User: How does a binder grip a mostly helical surface where hydrophobic side chains lie among acidic and basic ones? It has to cover the greasy parts without leaving buried charges unpaired. The target here is the bacterial addiction module toxin RelE, and the binder is a nanobody.

Target: MAYTVEFLKTAEEELAKLPKEAQRQIIKKVEVLRNDPRPPVAKQLKSAEKFLRLRVGDYRVIYLVEGKHLVVLVVSIGDRKDIYDRLEELSSRVKKWRHTKA

Starting nanobody: EVQLLESGGGLVQAGDSLRLSCAASGRSFSFYSMGWFRQAPGKEREFVAAIRWSDGSTYYADSVKGRFTISRDNAKNTVYLQMNSLKPEDTAIYYCAAILVGPRDFPRDPSDYDYWGQGTQVTVSS

The predicted pose of the binder on its target:
Amino acid sequence: MAYTVEFLKTAEEELAKLPKEAQRQIIKKVEVLRNDPRPPVAKQLKSAEKFLRLRVGDYRVIYLVEGKHLVVLVVSIGDRKDIYDRLEELSSRVKKWRHTKA
Amino acid sequence: EVQLLESGGGLVQAGDSLRLSCAASGRSFSFYSMGWFRQAPGKEREFVAAIRWSDGSTYYADSVKGRFTISRDNAKNTVYLQMNSLKPEDTAIYYCAAILVGPRDFPRDPSDYDYWGQGTQVTVSS
């Protein structure tokens, strides 16, 4: 079963700012999620939205699996030092995204 | 590595239509913004049209707006340029180009693009 990968607009902006090699590595890992949305290397975070995290070098990709629409939503991409401080903000962004799907 | 191959060029009369194709290979281009550029003899390569990777939004040079349509088929890894109401001024070599992700404002400068096809000749006679 294949999932569609979507990016929040803010996550798209975050990806576009990264060096080209980092972009390539992140996209390589994210494409795997189309067919394996919860790989063993992904960590579920303690958050209301049940975010998952992939490590890609110095970066972290925060995403969630929206099973009823078969969507993997990339919520944020950031440096490993800073990404976890924003989980409440990311939850708010996901709630806005869900309203656009309703 | 992404490789791009254009096809569909040829010699046509003013007012005719042509459809160019750009087949991408090497990996999925679903994360690539794609563009078409053209170059007439003795002129600089100029932007024609582009399509964004994320939402499929499109942008056109003023000289082709309303006549040309860019589209993509991710299942076939192919980008198209439908060219209607062709004019002699559209005569050029047409190039397909790709950039991974790309900046938020749509890149219109040839130097923004990482990959280029070899080009296909379009000649429009009066």
């Amino acid at each position: 079963m294949a999932y569609t990968v979507e990016f929040l607009k803010t996550a798209e902006e975050e990806l576009a700012k990264l060096p080209k090699e980092a972009q390539r590595q992140i996209i390589k890992k994210v494409e795997v999620l189309r067919n394996d949305p919860r790989p063993p290397v992904a960590k579920q975070l303690k958050s209301a939205e049940k975010f998952l995290r992939l490590r890609v070098g110095d970066y972290r990709v925060i995403y969630l699996v929206e099973g009823k629409h078969l969507v993997v939503l990339v919520v944020s991409i950031g440096d490993r030092k800073d990404i976890y401080d924003r989980l409440e903000e990311l939850s708010s962004r996901v709630k806005k995204w869900r309203h656009t799907k309703a | 590595e992404v490789q791009l191959l254009e096809s569909g060029g040829g010699l046509v009369q003013a007012g005719d239509s042509l459809r160019l194709s750009c087949a991408a290979s090497g990996r999925s281009f679903s994360f690539y913004s794609m563009g078409w550029f053209r170059q007439a003899p003795g002129k600089e390569r100029e932007f024609v049209a582009a399509i964004r990777w994320s939402d499929g939004s499109t942008y056109y040079a003023d000289s082709v707006k309303g006549r040309f349509t860019i589209s993509r088929d991710n299942a076939k890894n192919t980008v198209y340029l439908q060219m209607n109401s062709l004019k002699p001024e559209d005569t050029a070599i047409y190039y397909c180009a790709a950039i991974l992700v790309g900046p938020r404002d749509f890149p219109r400068d040839p130097s923004d693009y990482d990959y280029w096809g070899q080009g296909t000749q379009v000649t429009v006679s009066s």

Advisor: The structures are generated by a model and the outcomes are predicted from them, so neither is measured. Numbering is sequential along each chain and follows no antibody scheme. Each design is compared with the current lead, initially the starting nanobody.

User: In the binder's CDR3, R104 forms a salt bridge with target E13 but also sits near the like charge of target K9. What does R104S do?

Advisor: It ranks about the same, so the lead stays. Serine makes no steady contact with RelE. Losing the salt bridge may be offset by relief from the repulsion.

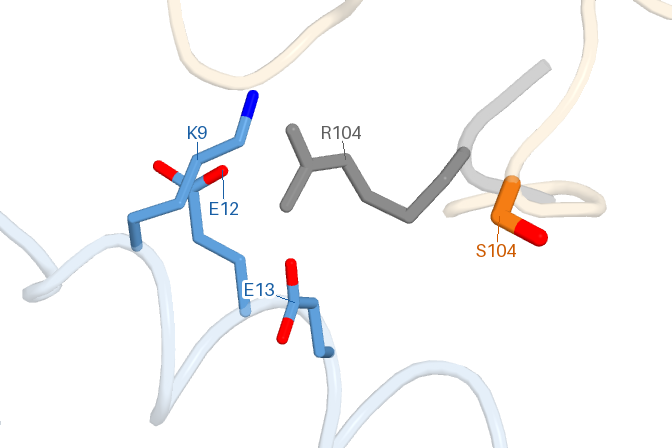
R104S is shown near target K9, E12 and E13, with the old side chain gray, the new one orange and target residues blue. These views use one predicted model apiece and draw its polar contacts as dashes; the text counts only contacts that most of the models share.

User: W53 in CDR2 lies against target F7 and E12. What about W53R?

Advisor: Predicted affinity is far lower. The nanobody cannot be placed reliably, so the new contacts are unknown. Arginine could in principle pair with E12, but it probably cannot replace a broad aromatic face against F7.

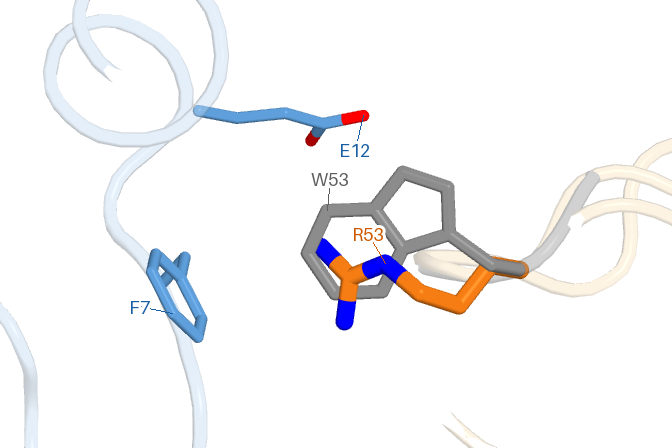
W53R is overlaid on the earlier pose, beside target F7 and E12.

User: Back at binder R104, near target K9 and E13, how does R104L fare?

Advisor: It ranks better and becomes the current lead. Leucine rests against target E13 and A16. Like serine, it removes the positive charge near K9, but it also supplies nonpolar contact, which may explain the difference between them.

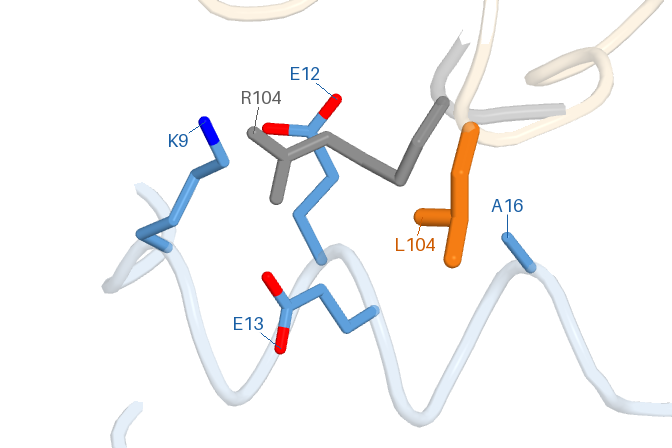
R104L is shown with target K9, E12, E13 and A16.

User: L100 in CDR3 leans on target R24. What happens with L100G?

Advisor: The design ranks far worse, and its placement is uncertain. Glycine removes the side chain that likely covers the hydrocarbon stretch of R24, and it may loosen the loop too.

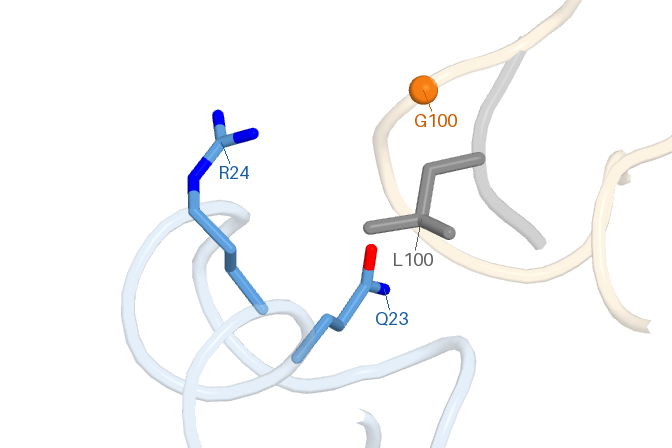
L100G is overlaid on the earlier pose, near target Q23 and R24.

User: F31 in CDR1 touches target F7, I27 and E31. How does F31P compare?

Advisor: It has far lower predicted affinity, with no dependable bound arrangement. Proline gives up the aromatic ring and constrains the backbone, and either change could spoil the fit to this largely hydrophobic patch.

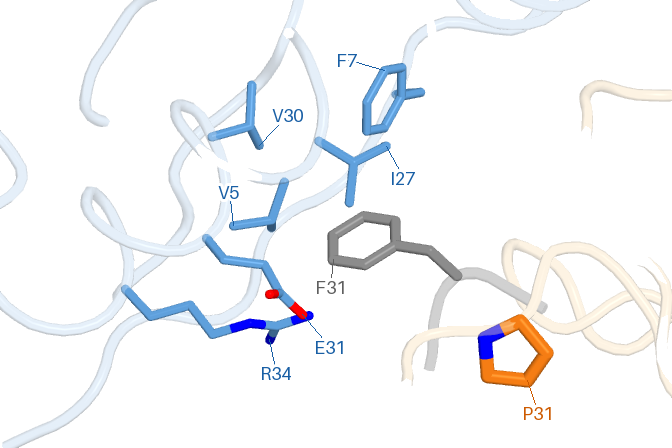
F31P is overlaid on the earlier pose, with target residues including F7, I27 and E31.

User: Suppose binder L100, against target R24, grows larger with L100W?

Advisor: That ranks far worse, and no trustworthy pose emerges. Tryptophan can stack on arginine, but it may be too bulky here. Together with glycine, it suggests that size matters in both directions.

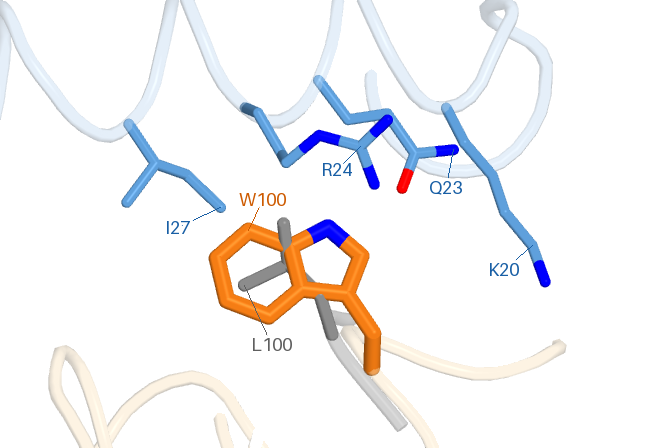
L100W is shown with target K20, Q23, R24 and I27.

User: And L100N, at that same contact with target R24?

Advisor: Predicted affinity is again far lower, and the binding geometry is unresolved. Asparagine is near leucine in size but polar, so the position seems to need both moderate bulk and nonpolar character. The lead keeps L100.

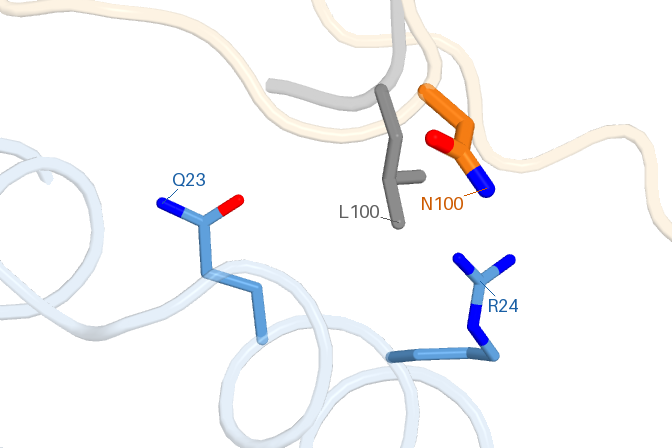
L100N is overlaid on the earlier pose, near target Q23 and R24.

User: Its CDR3 neighbour I99 has no steady contact with RelE. What does I99V do?

Advisor: The ranking is essentially unchanged, and I99 stays. Valine makes no lasting contact either, so trimming a carbon probably changes little that the target encounters.

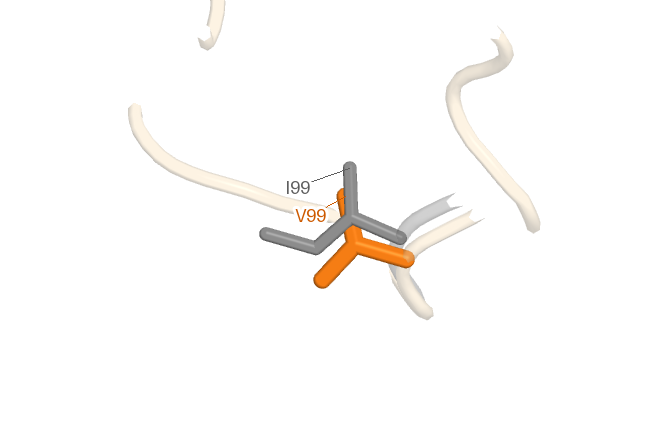
I99V is shown with no target residue close enough to draw.

User: D55 in CDR2 also lacks a steady target contact. What about D55R?

Advisor: Predicted affinity is higher, and D55R joins R104L in the current lead. Arginine forms a salt bridge with target E12, hydrogen-bonds to the backbone of target F7, and lies along target K9 and E12. Binder S54 loses its packing against E12. The likely gain comes from replacing an acid with a long, positive side chain that reaches both the carboxylate and the backbone.

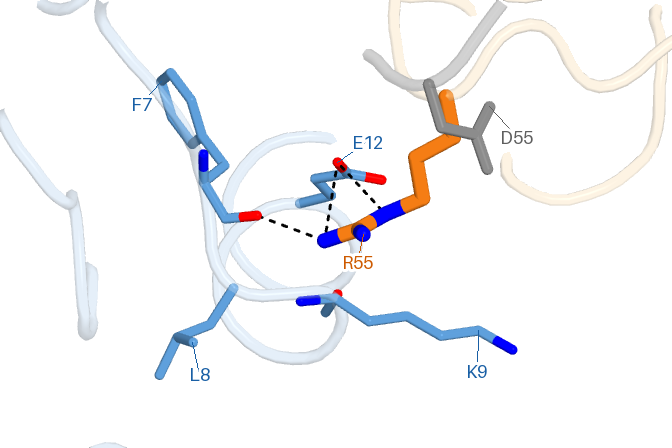
D55R is shown with target F7, L8, K9 and E12.

User: Binder F31 still meets target F7, I27 and E31. How does F31L rank?

Advisor: Far worse, with no reliable placement on RelE. Leucine is hydrophobic and lacks proline's backbone constraint, so the result suggests that the reach and flat shape of the ring matter.

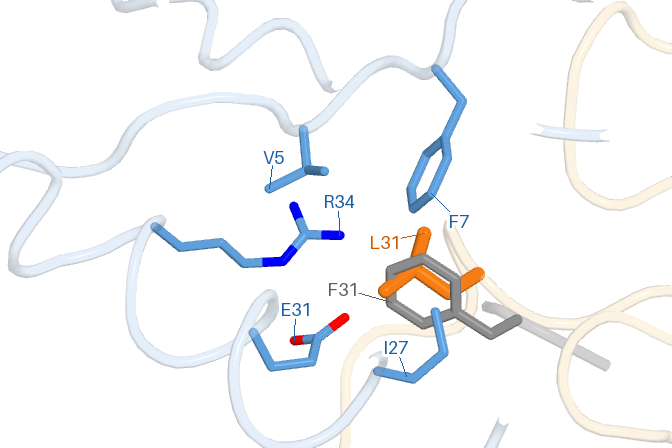
F31L is shown with target V5, F7, I27, E31 and R34.

User: What about W53I, where the binder's tryptophan contacts target F7 and E12?

Advisor: Predicted affinity drops a long way, and the pose is too uncertain to read. With arginine and isoleucine both faring badly, the large aromatic surface is plausibly what this spot needs.

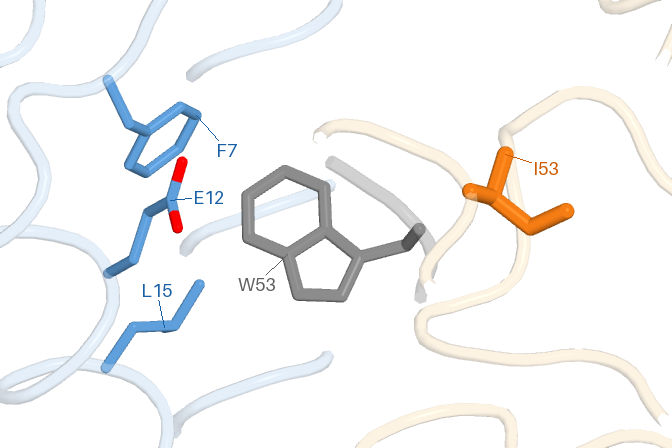
W53I is overlaid on the earlier pose, beside target F7, E12 and L15.

User: V101 in CDR3 nestles against target L15 and Q23. What follows from V101S?

Advisor: The design ranks far worse. Serine hydrogen-bonds to Q23, but the packing against L15 is gone. A hydrogen bond that competes with water probably cannot repay the loss of buried nonpolar surface.

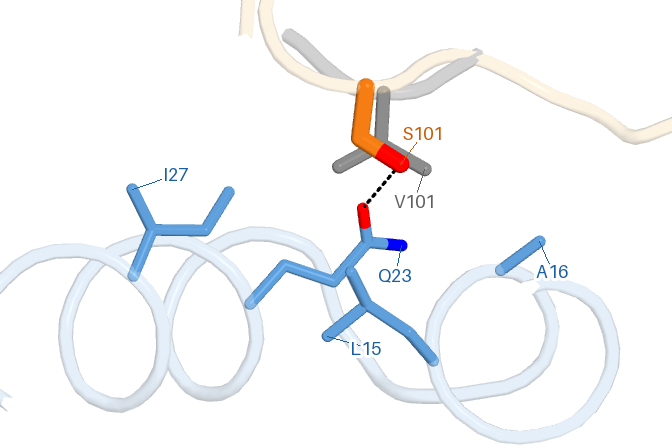
V101S is shown with target L15, A16, Q23 and I27.

User: Binder L104 rests on target E13 and A16. How does L104H do?

Advisor: It comes out about level, so the lead retains leucine. Histidine only grazes A16, while binder S54 regains its packing against target E12. These changes may offset each other, and position 104 appears fairly tolerant.

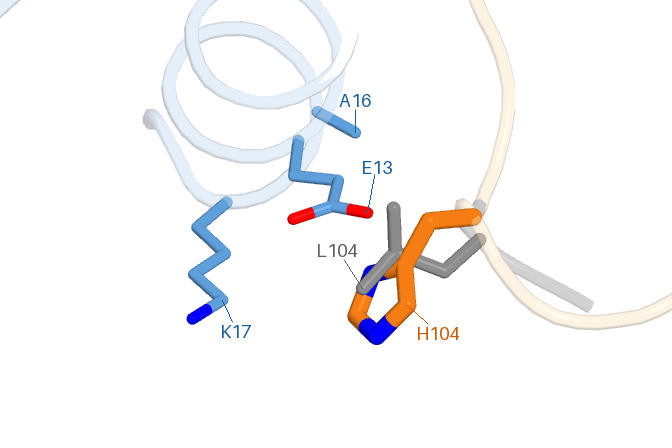
L104H is shown with target E13, A16 and K17.

User: S28 in CDR1 has no consistent contact with the target. What does S28H bring?

Advisor: It ranks better and is carried forward with R104L and D55R. Histidine sits against target I27 and E31 and hydrogen-bonds to E31. Its ring apparently spans a gap that serine cannot, offering a flat surface and a polar nitrogen where a hydrophobic residue adjoins an acid.

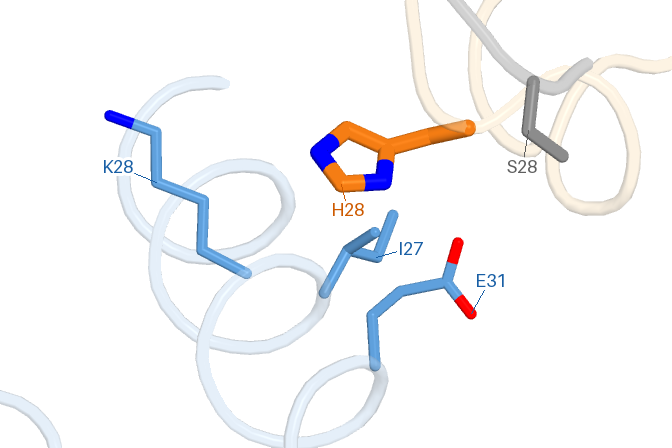
S28H is shown with target I27, K28 and E31.

User: Binder R55 pairs with target E12, lies along K9 and bonds to the F7 backbone. What happens with R55L?

Advisor: Predicted affinity is far lower. Leucine still touches E12, but the salt bridge and backbone hydrogen bond from this position vanish. The pose shifts, and binder R52 pairs with E12 instead. That substitute seems insufficient, suggesting that R55 offers a particular geometry as well as charge.

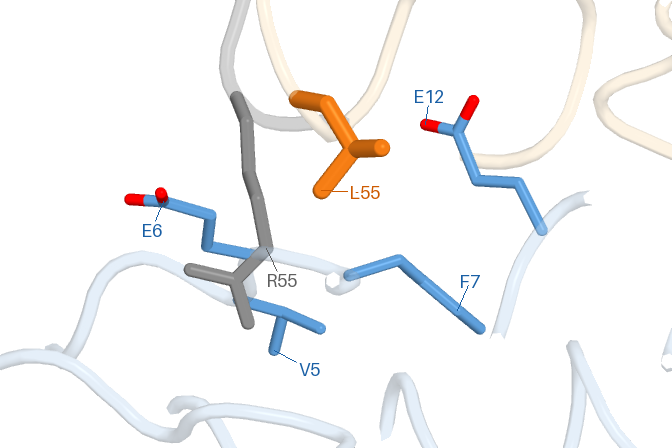
R55L is shown with the old binder overlaid on the new pose, near target V5, E6, F7 and E12.

User: What if binder F31, against target F7, I27 and E31, takes a charge with F31K?

Advisor: It ranks far worse, without a credible pose. Lysine might be expected to suit E31, but it loses the ring and would bring a charge next to F7 and I27. The missing ring is what it shares with proline and leucine, making that the likeliest cause.

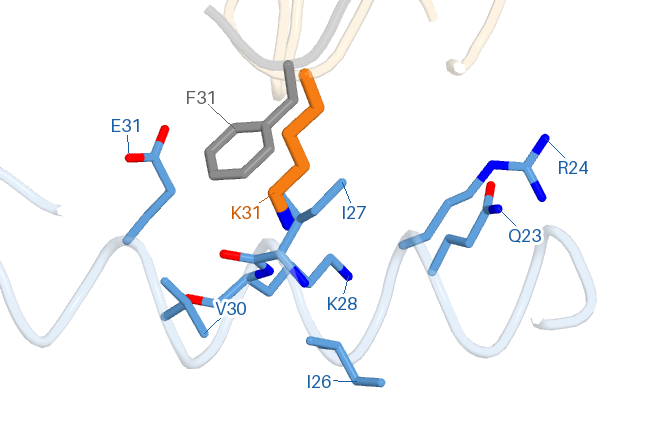
F31K is overlaid on the earlier pose, with target residues including I27, V30 and E31.

User: G102 in CDR3 just brushes target A16. How does G102N compare?

Advisor: It ranks worse, so glycine stays. Asparagine has the same faint contact with A16, so the contacts do not explain the result. The loop may need glycine's backbone freedom.

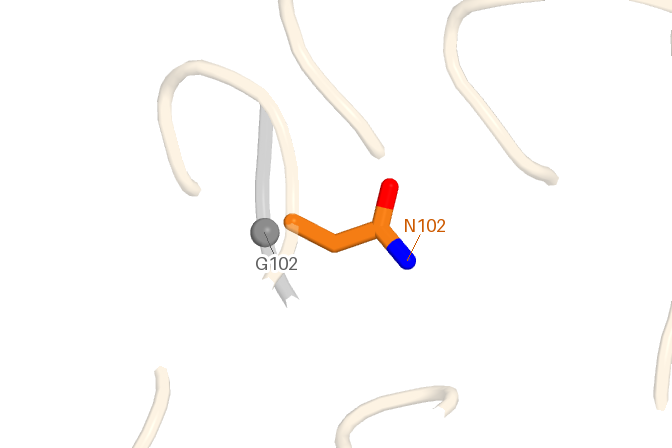
G102N is shown with no target residue close enough to draw.

User: Which design ranks best overall?

Advisor: The one carrying S28H, D55R and R104L. It ranks far better than the starting nanobody, and its interface is predicted with confidence.

Final nanobody: EVQLLESGGGLVQAGDSLRLSCAASGRHFSFYSMGWFRQAPGKEREFVAAIRWSRGSTYYADSVKGRFTISRDNAKNTVYLQMNSLKPEDTAIYYCAAILVGPLDFPRDPSDYDYWGQGTQVTVSS

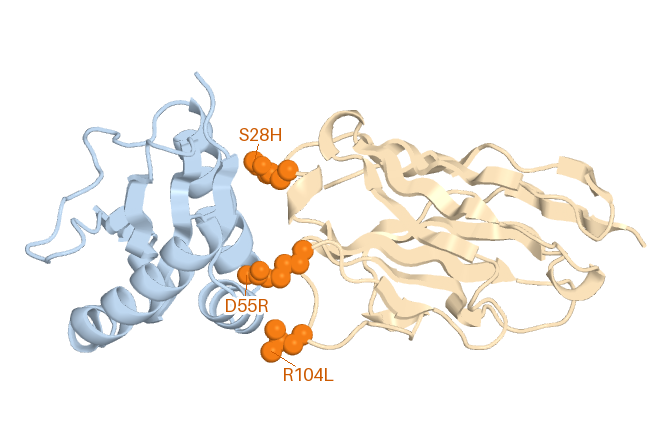
The final complex is shown with RelE pale blue, the nanobody pale orange and the side chains changed by S28H, D55R and R104L as orange spheres.

User: What does this target want from a binder?

Advisor: The predictions favor an aromatic core, with binder F31 against target F7, I27 and E31, and binder W53 against target F7, E12 and L15. Beside it they favor modest aliphatic side chains: binder L100 on target R24 and I27, and binder V101 on target L15, A16 and Q23. Leucine also suits binder position 104, over target E13 and A16, though histidine does about as well.

Around that core, they favor polar side chains long enough to reach a partner: binder H28 for target E31, and binder R55 for target E12 and the F7 backbone. Binder S54 also hydrogen-bonds to target E12, and binder D114 pairs with target K20, though no mutation tests either.

They disfavor trading the aromatic rings for aliphatic or charged groups, making binder position 100 tiny, bulky or polar, and exchanging the packing of V101 for a hydrogen bond. Leucine at binder position 55 and asparagine at 102 are also best avoided. On this surface, new polar contacts are predicted to help where they add to the hydrophobic core and leave it intact.